A tyrosine on a short helix of the Pantoea ananas tail fiber assembly protein lies within reach of both helices of the starting design, a 63-residue minibinder. The structures described here are models, and every effect on binding is a prediction drawn from them rather than a measurement.

Target sequence: MNEGIYYSASENTFFFESLRESYIAGNYWPDDLKPVDYASYQKFALEKPAEGKIRAADKNGLPQWADMPLPTSEQYRQMADNEKAQLMVAAQQAISVGQTKLLMGRTLTDDERARLNAWMDYIDALTATDTGTAPDISWPEKPAS

Starting binder sequence: MKEELKKKLEELKAIRKEVVKLLKEEGQEQYPEDYGEIEKYLQKLLRVIPEMIDEVEEEIENA

In silico complex, binder last:
Amino acid sequence: MNEGIYYSASENTFFFESLRESYIAGNYWPDDLKPVDYASYQKFALEKPAEGKIRAADKNGLPQWADMPLPTSEQYRQMADNEKAQLMVAAQQAISVGQTKLLMGRTLTDDERARLNAWMDYIDALTATDTGTAPDISWPEKPAS
Amino acid sequence: MKEELKKKLEELKAIRKEVVKLLKEEGQEQYPEDYGEIEKYLQKLLRVIPEMIDEVEEEIENA
């Protein structure tokens, strides 16, 4: 019985007959659609995959669980570069008030100066962190907030 | 009122196309941990947007 649910092997995702007009309006109605039942949609789209599994098409153009491919060395490096950039932004925000006070000619308290110095040391360590060794990276420890 | 409704209609149609574009472009390789949730959310949007379009079209017809 056709429940109005389809799977496309080429797109590795599901399409619904009730939404056909919307897909077509966006030029996204594949020619390899195969009907599937709700149980298949629930299993492969709504339920969380088992650890290390990802949805993929089988030989018959239907959904299955397959082993998740490991990231390449370049993908690991890009992930590490993104993490480094995010950590740097957070660190720069953490020092922003102290920087402003110094630019205004204000005196920092001993506590404020200690925190600023700790964040500056963290920034130096973060800058020196080599992401080329991803995924084996020793990230510097953040100062106490 | 009727011109404001027509503008809203065109915005909804553009949003529908953008949601479809996101479904086409977002893949498991880019967001392996969250892909199922992202896909599910986008499909939910595609169920709601046509209903909103129908409602606005009906308001324009009755204006």

That tyrosine, target Y23, touches binder V20 in helix 1 and binder Q43 and L46 in helix 2. Substitutions are always in the binder, and each mutant is built on and compared with the running best, initially the starting design.

## Mutant 1: K24P/L46Q

Binder K24, in helix 1, rests against target Y28, and binder L46 against target S22 and Y23. K24P/L46Q is predicted to strongly disfavor binding. The mutant cannot be placed reliably on the target. Proline may disrupt the helix and glutamine may spoil a nonpolar contact, but the two effects cannot be separated.

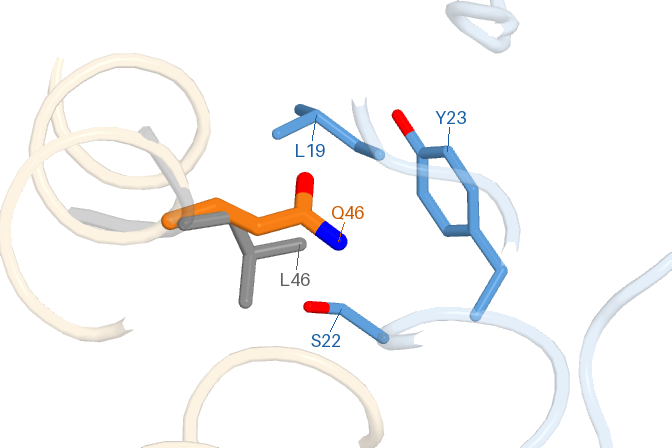
L46Q overlaid on the earlier design's pose, with the old side chain gray, the new one orange and target L19, S22 and Y23 blue. Throughout, dashed lines are the polar contacts of just the one model drawn; only those that persist from model to model count as bonds in the text.

## Mutant 2: K24S/Q28D

Binder K24 touches target Y28, while binder Q28, late in helix 1, lies against target I54 and R55 and hydrogen-bonds to the latter's backbone. The K24S/Q28D variant is modelled as a far worse binder than the running best. No dependable binding mode emerges, possibly because the shorter side chains cannot reach their former partners.

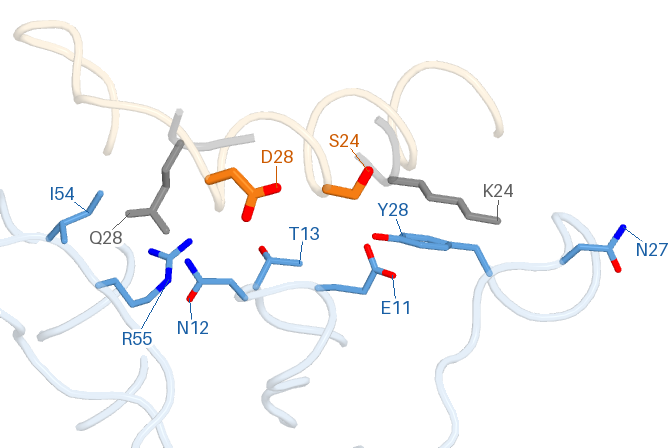
K24S and Q28D near target Y28, I54 and R55.

## Mutant 3: R16H/Y35V

Binder R16, in helix 1, contacts target S22, and binder Y35, in the loop, grazes target R55. R16H/Y35V is a large predicted loss for binding. The modelled complex is too uncertain for its contacts to explain why.

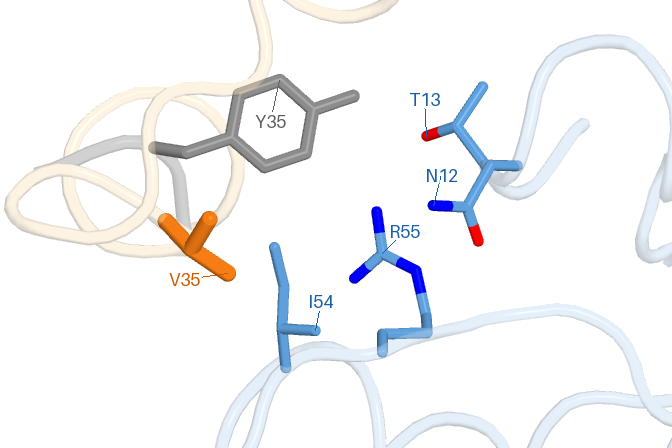
Y35V with target N12, T13, I54 and R55.

## Mutant 4: R16F/P32A

Binder R16 meets target S22, and P32 in the binder loop sits against target M68. The R16F/P32A variant's affinity is estimated to be far lower than that of the running best. Its position on the target is unresolved. Phenylalanine may suit the polar serine poorly, or alanine may loosen the loop.

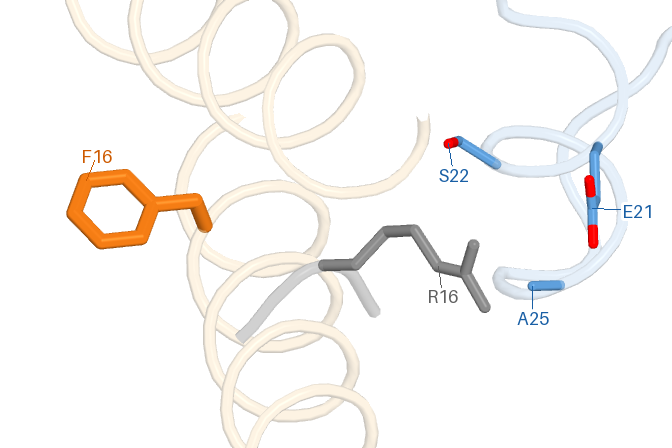
R16F overlaid on the earlier design's pose, beside target E21, S22 and A25.

## Mutant 5: R16Y/K17A

Binder R16 and K17, neighbors in helix 1, touch target S22 and A25, respectively. R16Y/K17A is expected to strongly disfavor binding, and it yields no trustworthy pose. Every ring tried at position 16 accompanies a large predicted loss, which may reflect a need for flexibility there, although each comes with a second substitution.

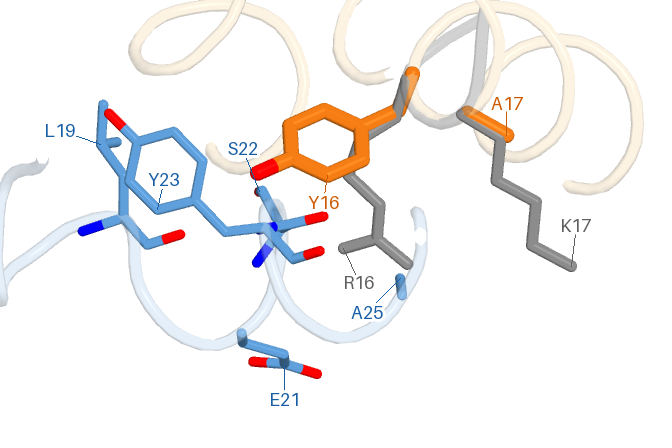
R16Y and K17A overlaid on the earlier design's pose, near target S22, Y23 and A25.

## Mutant 6: G27A/I38T

Neither binder G27 in helix 1 nor I38 in helix 2 has a persistent target contact. The G27A/I38T variant is modelled as a better binder and becomes the running best.

Binder A27 now packs against target T13, whereas T38 still has no steady partner. Binder Y31 replaces P32 against target M68 and hydrogen-bonds to the backbone of target P69, and binder K40 bonds to the backbone of target L46. Alanine plausibly steadies the helix and fills a small gap, though its effect is not isolated from that of I38T.

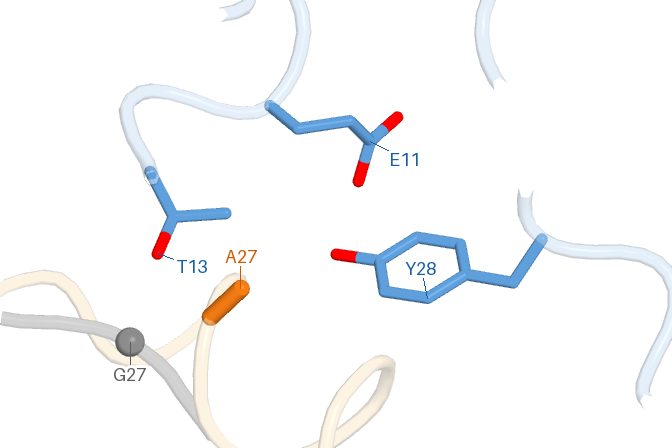
G27A with target E11, T13 and Y28.

## Mutant 7: K17A/K40M

Binder K17 touches target A25, while binder K40, in helix 2, lies against target L46 and bonds to its backbone. K17A/K40M is a predicted loss for binding. Neither new residue keeps a stable contact, and binder Q43 loses its hydrogen bond to target Y23. Alanine is probably too short to reach, and methionine lacks lysine's hydrogen-bonding amine.

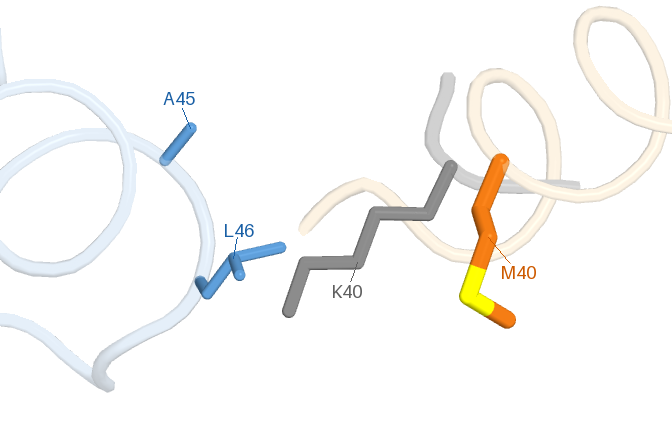
K40M beside target A45 and L46.

## Mutant 8: E4A/K17R

Binder E4, early in helix 1, makes no lasting target contact, and binder K17 rests on target A25. The E4A/K17R variant's affinity is estimated to be lower than that of the running best. Binder A4 gains no contact, and R17 only brushes target A25. The broad guanidinium group may fit less well than lysine, although an indirect effect of E4A remains possible.

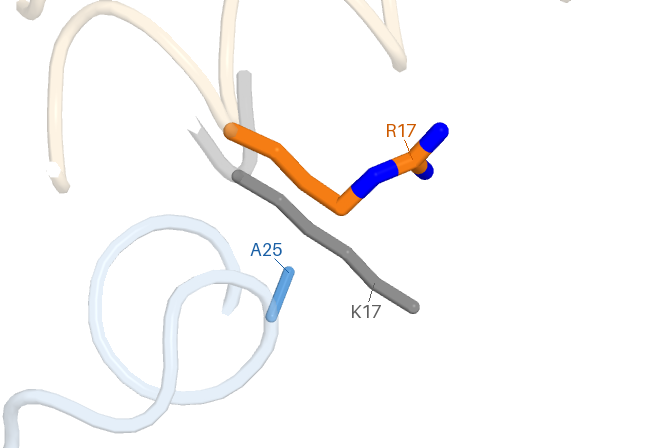
K17R beside target A25.

## Mutant 9: K24R/K40V

Binder K24 lies on target Y28, and binder K40 both touches and hydrogen-bonds to target L46. K24R/K40V is predicted to favor binding, and both substitutions are carried forward.

Binder R24 keeps the contact with target Y28 and adds a hydrogen bond to the backbone of target N27, while binder L23 also reaches target Y28. Binder V40 packs against target L46 without the former bond. Arginine's extra donors and valine's nonpolar match to leucine may both contribute.

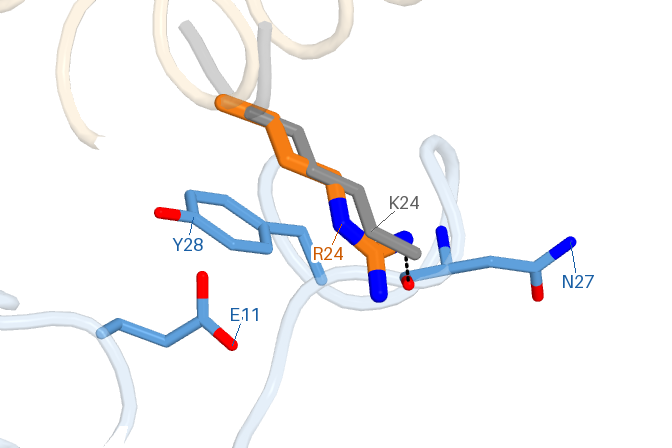
K24R with target E11, N27 and Y28.

## Mutant 10: R16E/Y31M

Binder R16 contacts target S22. In the loop, binder Y31 lies over target M68 and P69 and hydrogen-bonds to the backbone of target P69 and L70. The R16E/Y31M variant is computed to be a far worse binder than the running best.

Binder E16 still touches target S22 and adds a hydrogen bond to it, while M31 keeps the loop's packing but loses its backbone bonds. Binder Q43 trades its bond to target Y23 for one to target Y41, and binder L23 leaves target Y28. The missing tyrosine hydroxyl is one plausible cause, the charge reversal another.

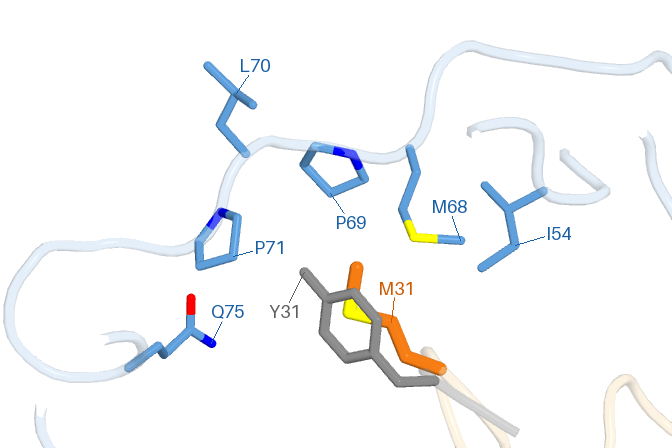
Y31M near target M68, P69 and L70.

## Mutant 11: Q30P/P50A

Binder Q30, in the loop, skims target I54 and P69, and binder P50, in helix 2, skims target L19 and S22. Q30P/P50A is a predicted gain for binding and becomes the running best.

Both positions remain marginal contacts. Binder R47 gains a hydrogen bond to target S18 and leaves target F16, and binder L23 leaves target Y28. The benefit may lie in the backbone, since proline can stiffen a loop and alanine suits a helix better than proline does.

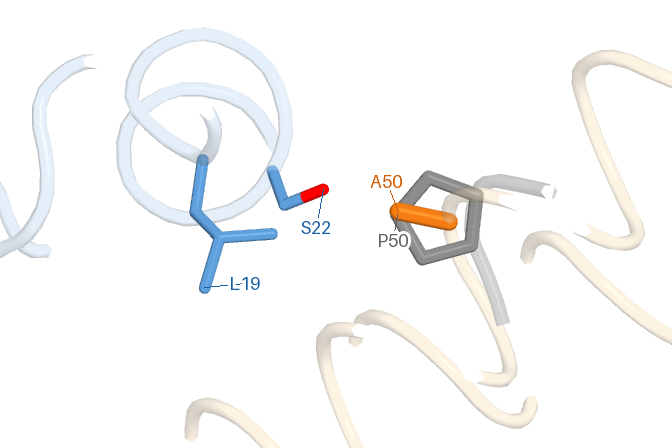
P50A beside target L19 and S22.

## Mutant 12: E29Q/G36Q

Binder loop residues E29 and G36 have no regular target partners. The E29Q/G36Q variant's affinity is estimated to be close to that of the running best, and it is not adopted. Binder Q29 gains no contact, Q36 bonds to the backbone of target F44, and binder Y35 shifts from target K48 and P49 to target I54 and the R55 backbone. These gains and losses may cancel.

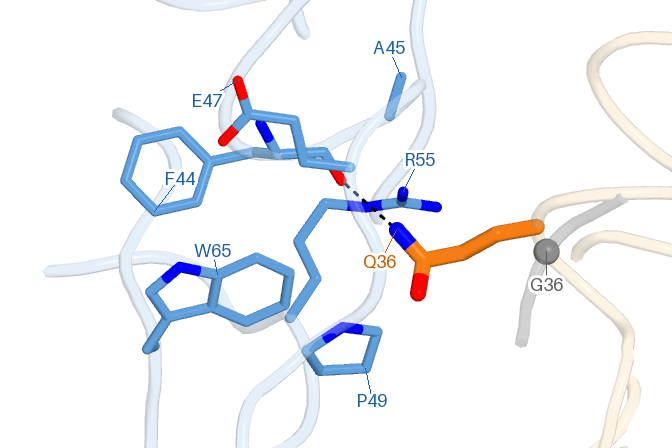
G36Q near target F44, P49 and R55.

## Mutant 13: V20Q/R47F

Binder V20 nestles among target Y23, G26 and Y28. Binder R47, in helix 2, bonds to target S18 and touches target L19. V20Q/R47F is predicted to strongly disfavor binding.

Binder Q20 exchanges its packing for a bond to the backbone of target S22, and F47 lies on target F16 and L19 without the bond to S18. Binder R24 switches from target N27 to a salt bridge with target E11, and binder K17 and Q43 stop packing against target A25 and Y23, respectively. A longer, polar residue between the tyrosines may displace helix 1, though R47F could share responsibility.

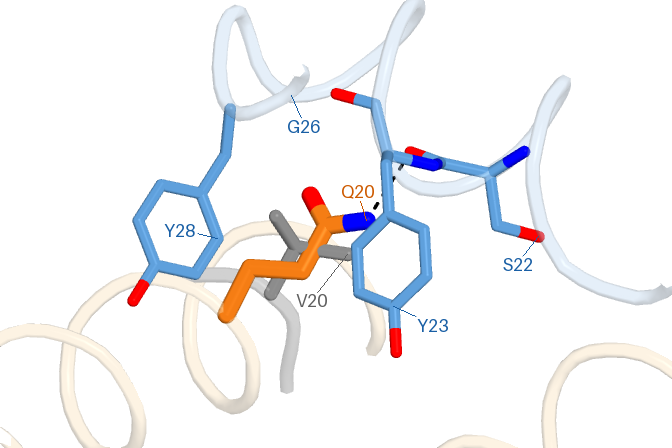
V20Q among target S22, Y23, G26 and Y28.

## Mutant 14: R16E/E29Q

Binder R16 touches target S22, and binder E29 has no steady contact. The R16E/E29Q variant is modelled as about as good a binder as the running best, which is retained. Binder E16 touches and hydrogen-bonds to target S22, Q29 remains free, and binder K17 leaves target A25. This tolerance of R16E points to Y31M as the likelier liability in mutant 10, although the backgrounds differ.

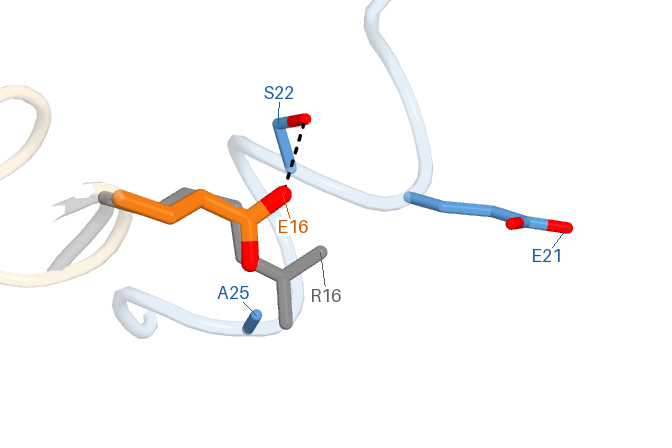
R16E with target E21, S22 and A25.

## Mutant 15: R24Y/E39Y

Binder R24 engages target N27 and Y28. Binder E39, in helix 2, hydrogen-bonds to target T13 and forms a salt bridge with target R55. R24Y/E39Y is predicted to be roughly binding-neutral and is not kept.

Binder Y24 retains only the contact with target Y28, while Y39 rests on target T13 and bonds to target Y23 and the F14 backbone. Binder L23 replaces Q43 in packing against target Y23, and binder A27 leaves target T13. The new bonds may offset those surrendered.

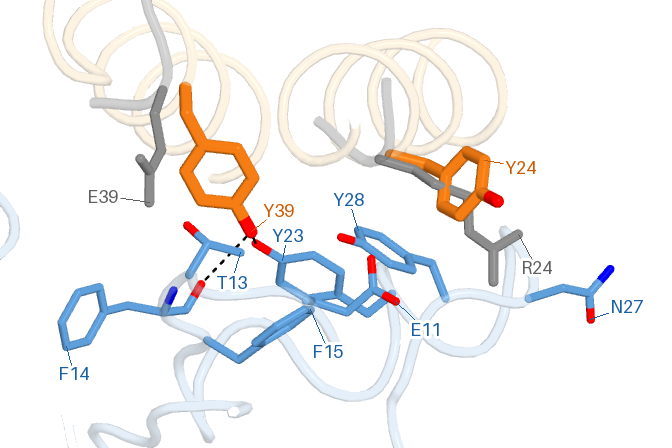
R24Y and E39Y near target T13, F14, Y23 and Y28.

## Mutant 16: R24K/P30V

Binder R24 lies on target Y28 and bonds to the N27 backbone, and binder P30 grazes target I54. The R24K/P30V variant's affinity is estimated to be close to that of the running best, which stays unchanged. Binder K24 keeps the packing without the bond, and V30 still grazes target I54. The hydrogen bond therefore appears dispensable, as does proline at position 30.

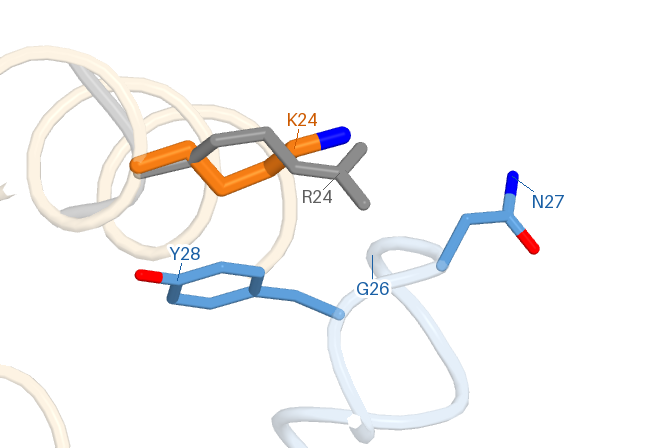
R24K with target G26, N27 and Y28.

## Mutant 17: A27S/R47D

Binder A27 touches target T13, and binder R47 engages target S18 and L19. A27S/R47D is expected to strongly disfavor binding.

Binder S27 keeps its contact and adds a hydrogen bond to target Y28, but D47 scarcely reaches target S18 and L19. Binder Q43 lets go of target Y23 and bonds to target Y41. The short, acidic aspartate may leave helix 2 poorly anchored, although a cost from serine cannot be excluded.

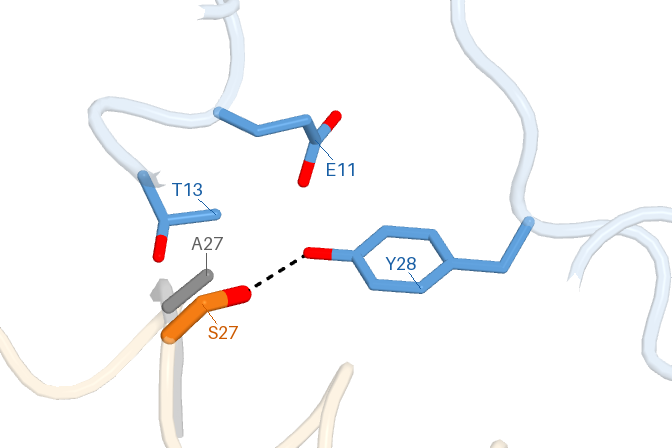
A27S with target E11, T13 and Y28.

## Final design and target preferences

The best design overall is mutant 11, which carries K24R/G27A/Q30P/I38T/K40V/P50A. It is predicted to bind far better than the starting design, with a confidently modelled interface.

Final binder sequence: MKEELKKKLEELKAIRKEVVKLLREEAQEPYPEDYGETEVYLQKLLRVIAEMIDEVEEEIENA

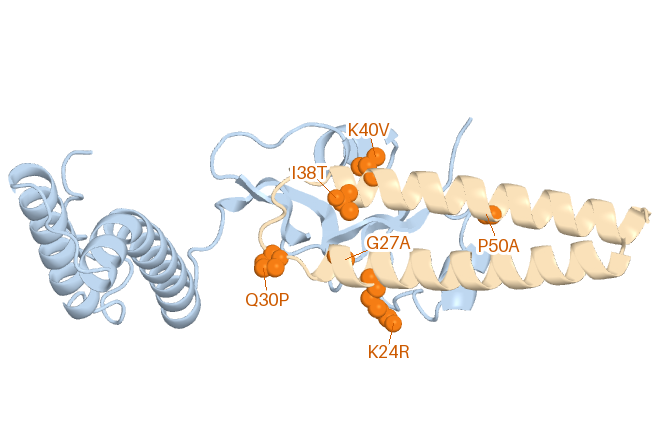
The final complex, with the target pale blue, the binder pale orange and side chains that differ from the start as orange spheres.

On binder helix 1, the predictions favor a compact nonpolar residue at 20 between target Y23 and Y28, a long or aromatic side chain at 24 over target Y28, alanine at 27 against target T13, and lysine at 17 against target A25. Position 16 accepts a flexible side chain of either charge. In the binder loop, they favor tyrosine at 31 over target M68 and P69, with Y35 retained beside target K48 and P49.

On binder helix 2, the favored design has Q43 bonded to target Y23 and the F14 backbone, leucine at 46 against target L19, S22 and Y23, and arginine at 47 reaching target S18 and L19. Valine at 40 meets target L46, and position 39 accepts glutamate or tyrosine near target T13.

Because all substitutions come in pairs, these preferences are inferences. The predictions argue against proline within the helices, rings at 16, polar residues at 20 or 46, and shortened side chains at 24, 28 or 47. They particularly favor preserving the bond from binder Q43 to target Y23, since every mutant seen to lose it is predicted to bind worse, even when new hydrogen bonds form elsewhere.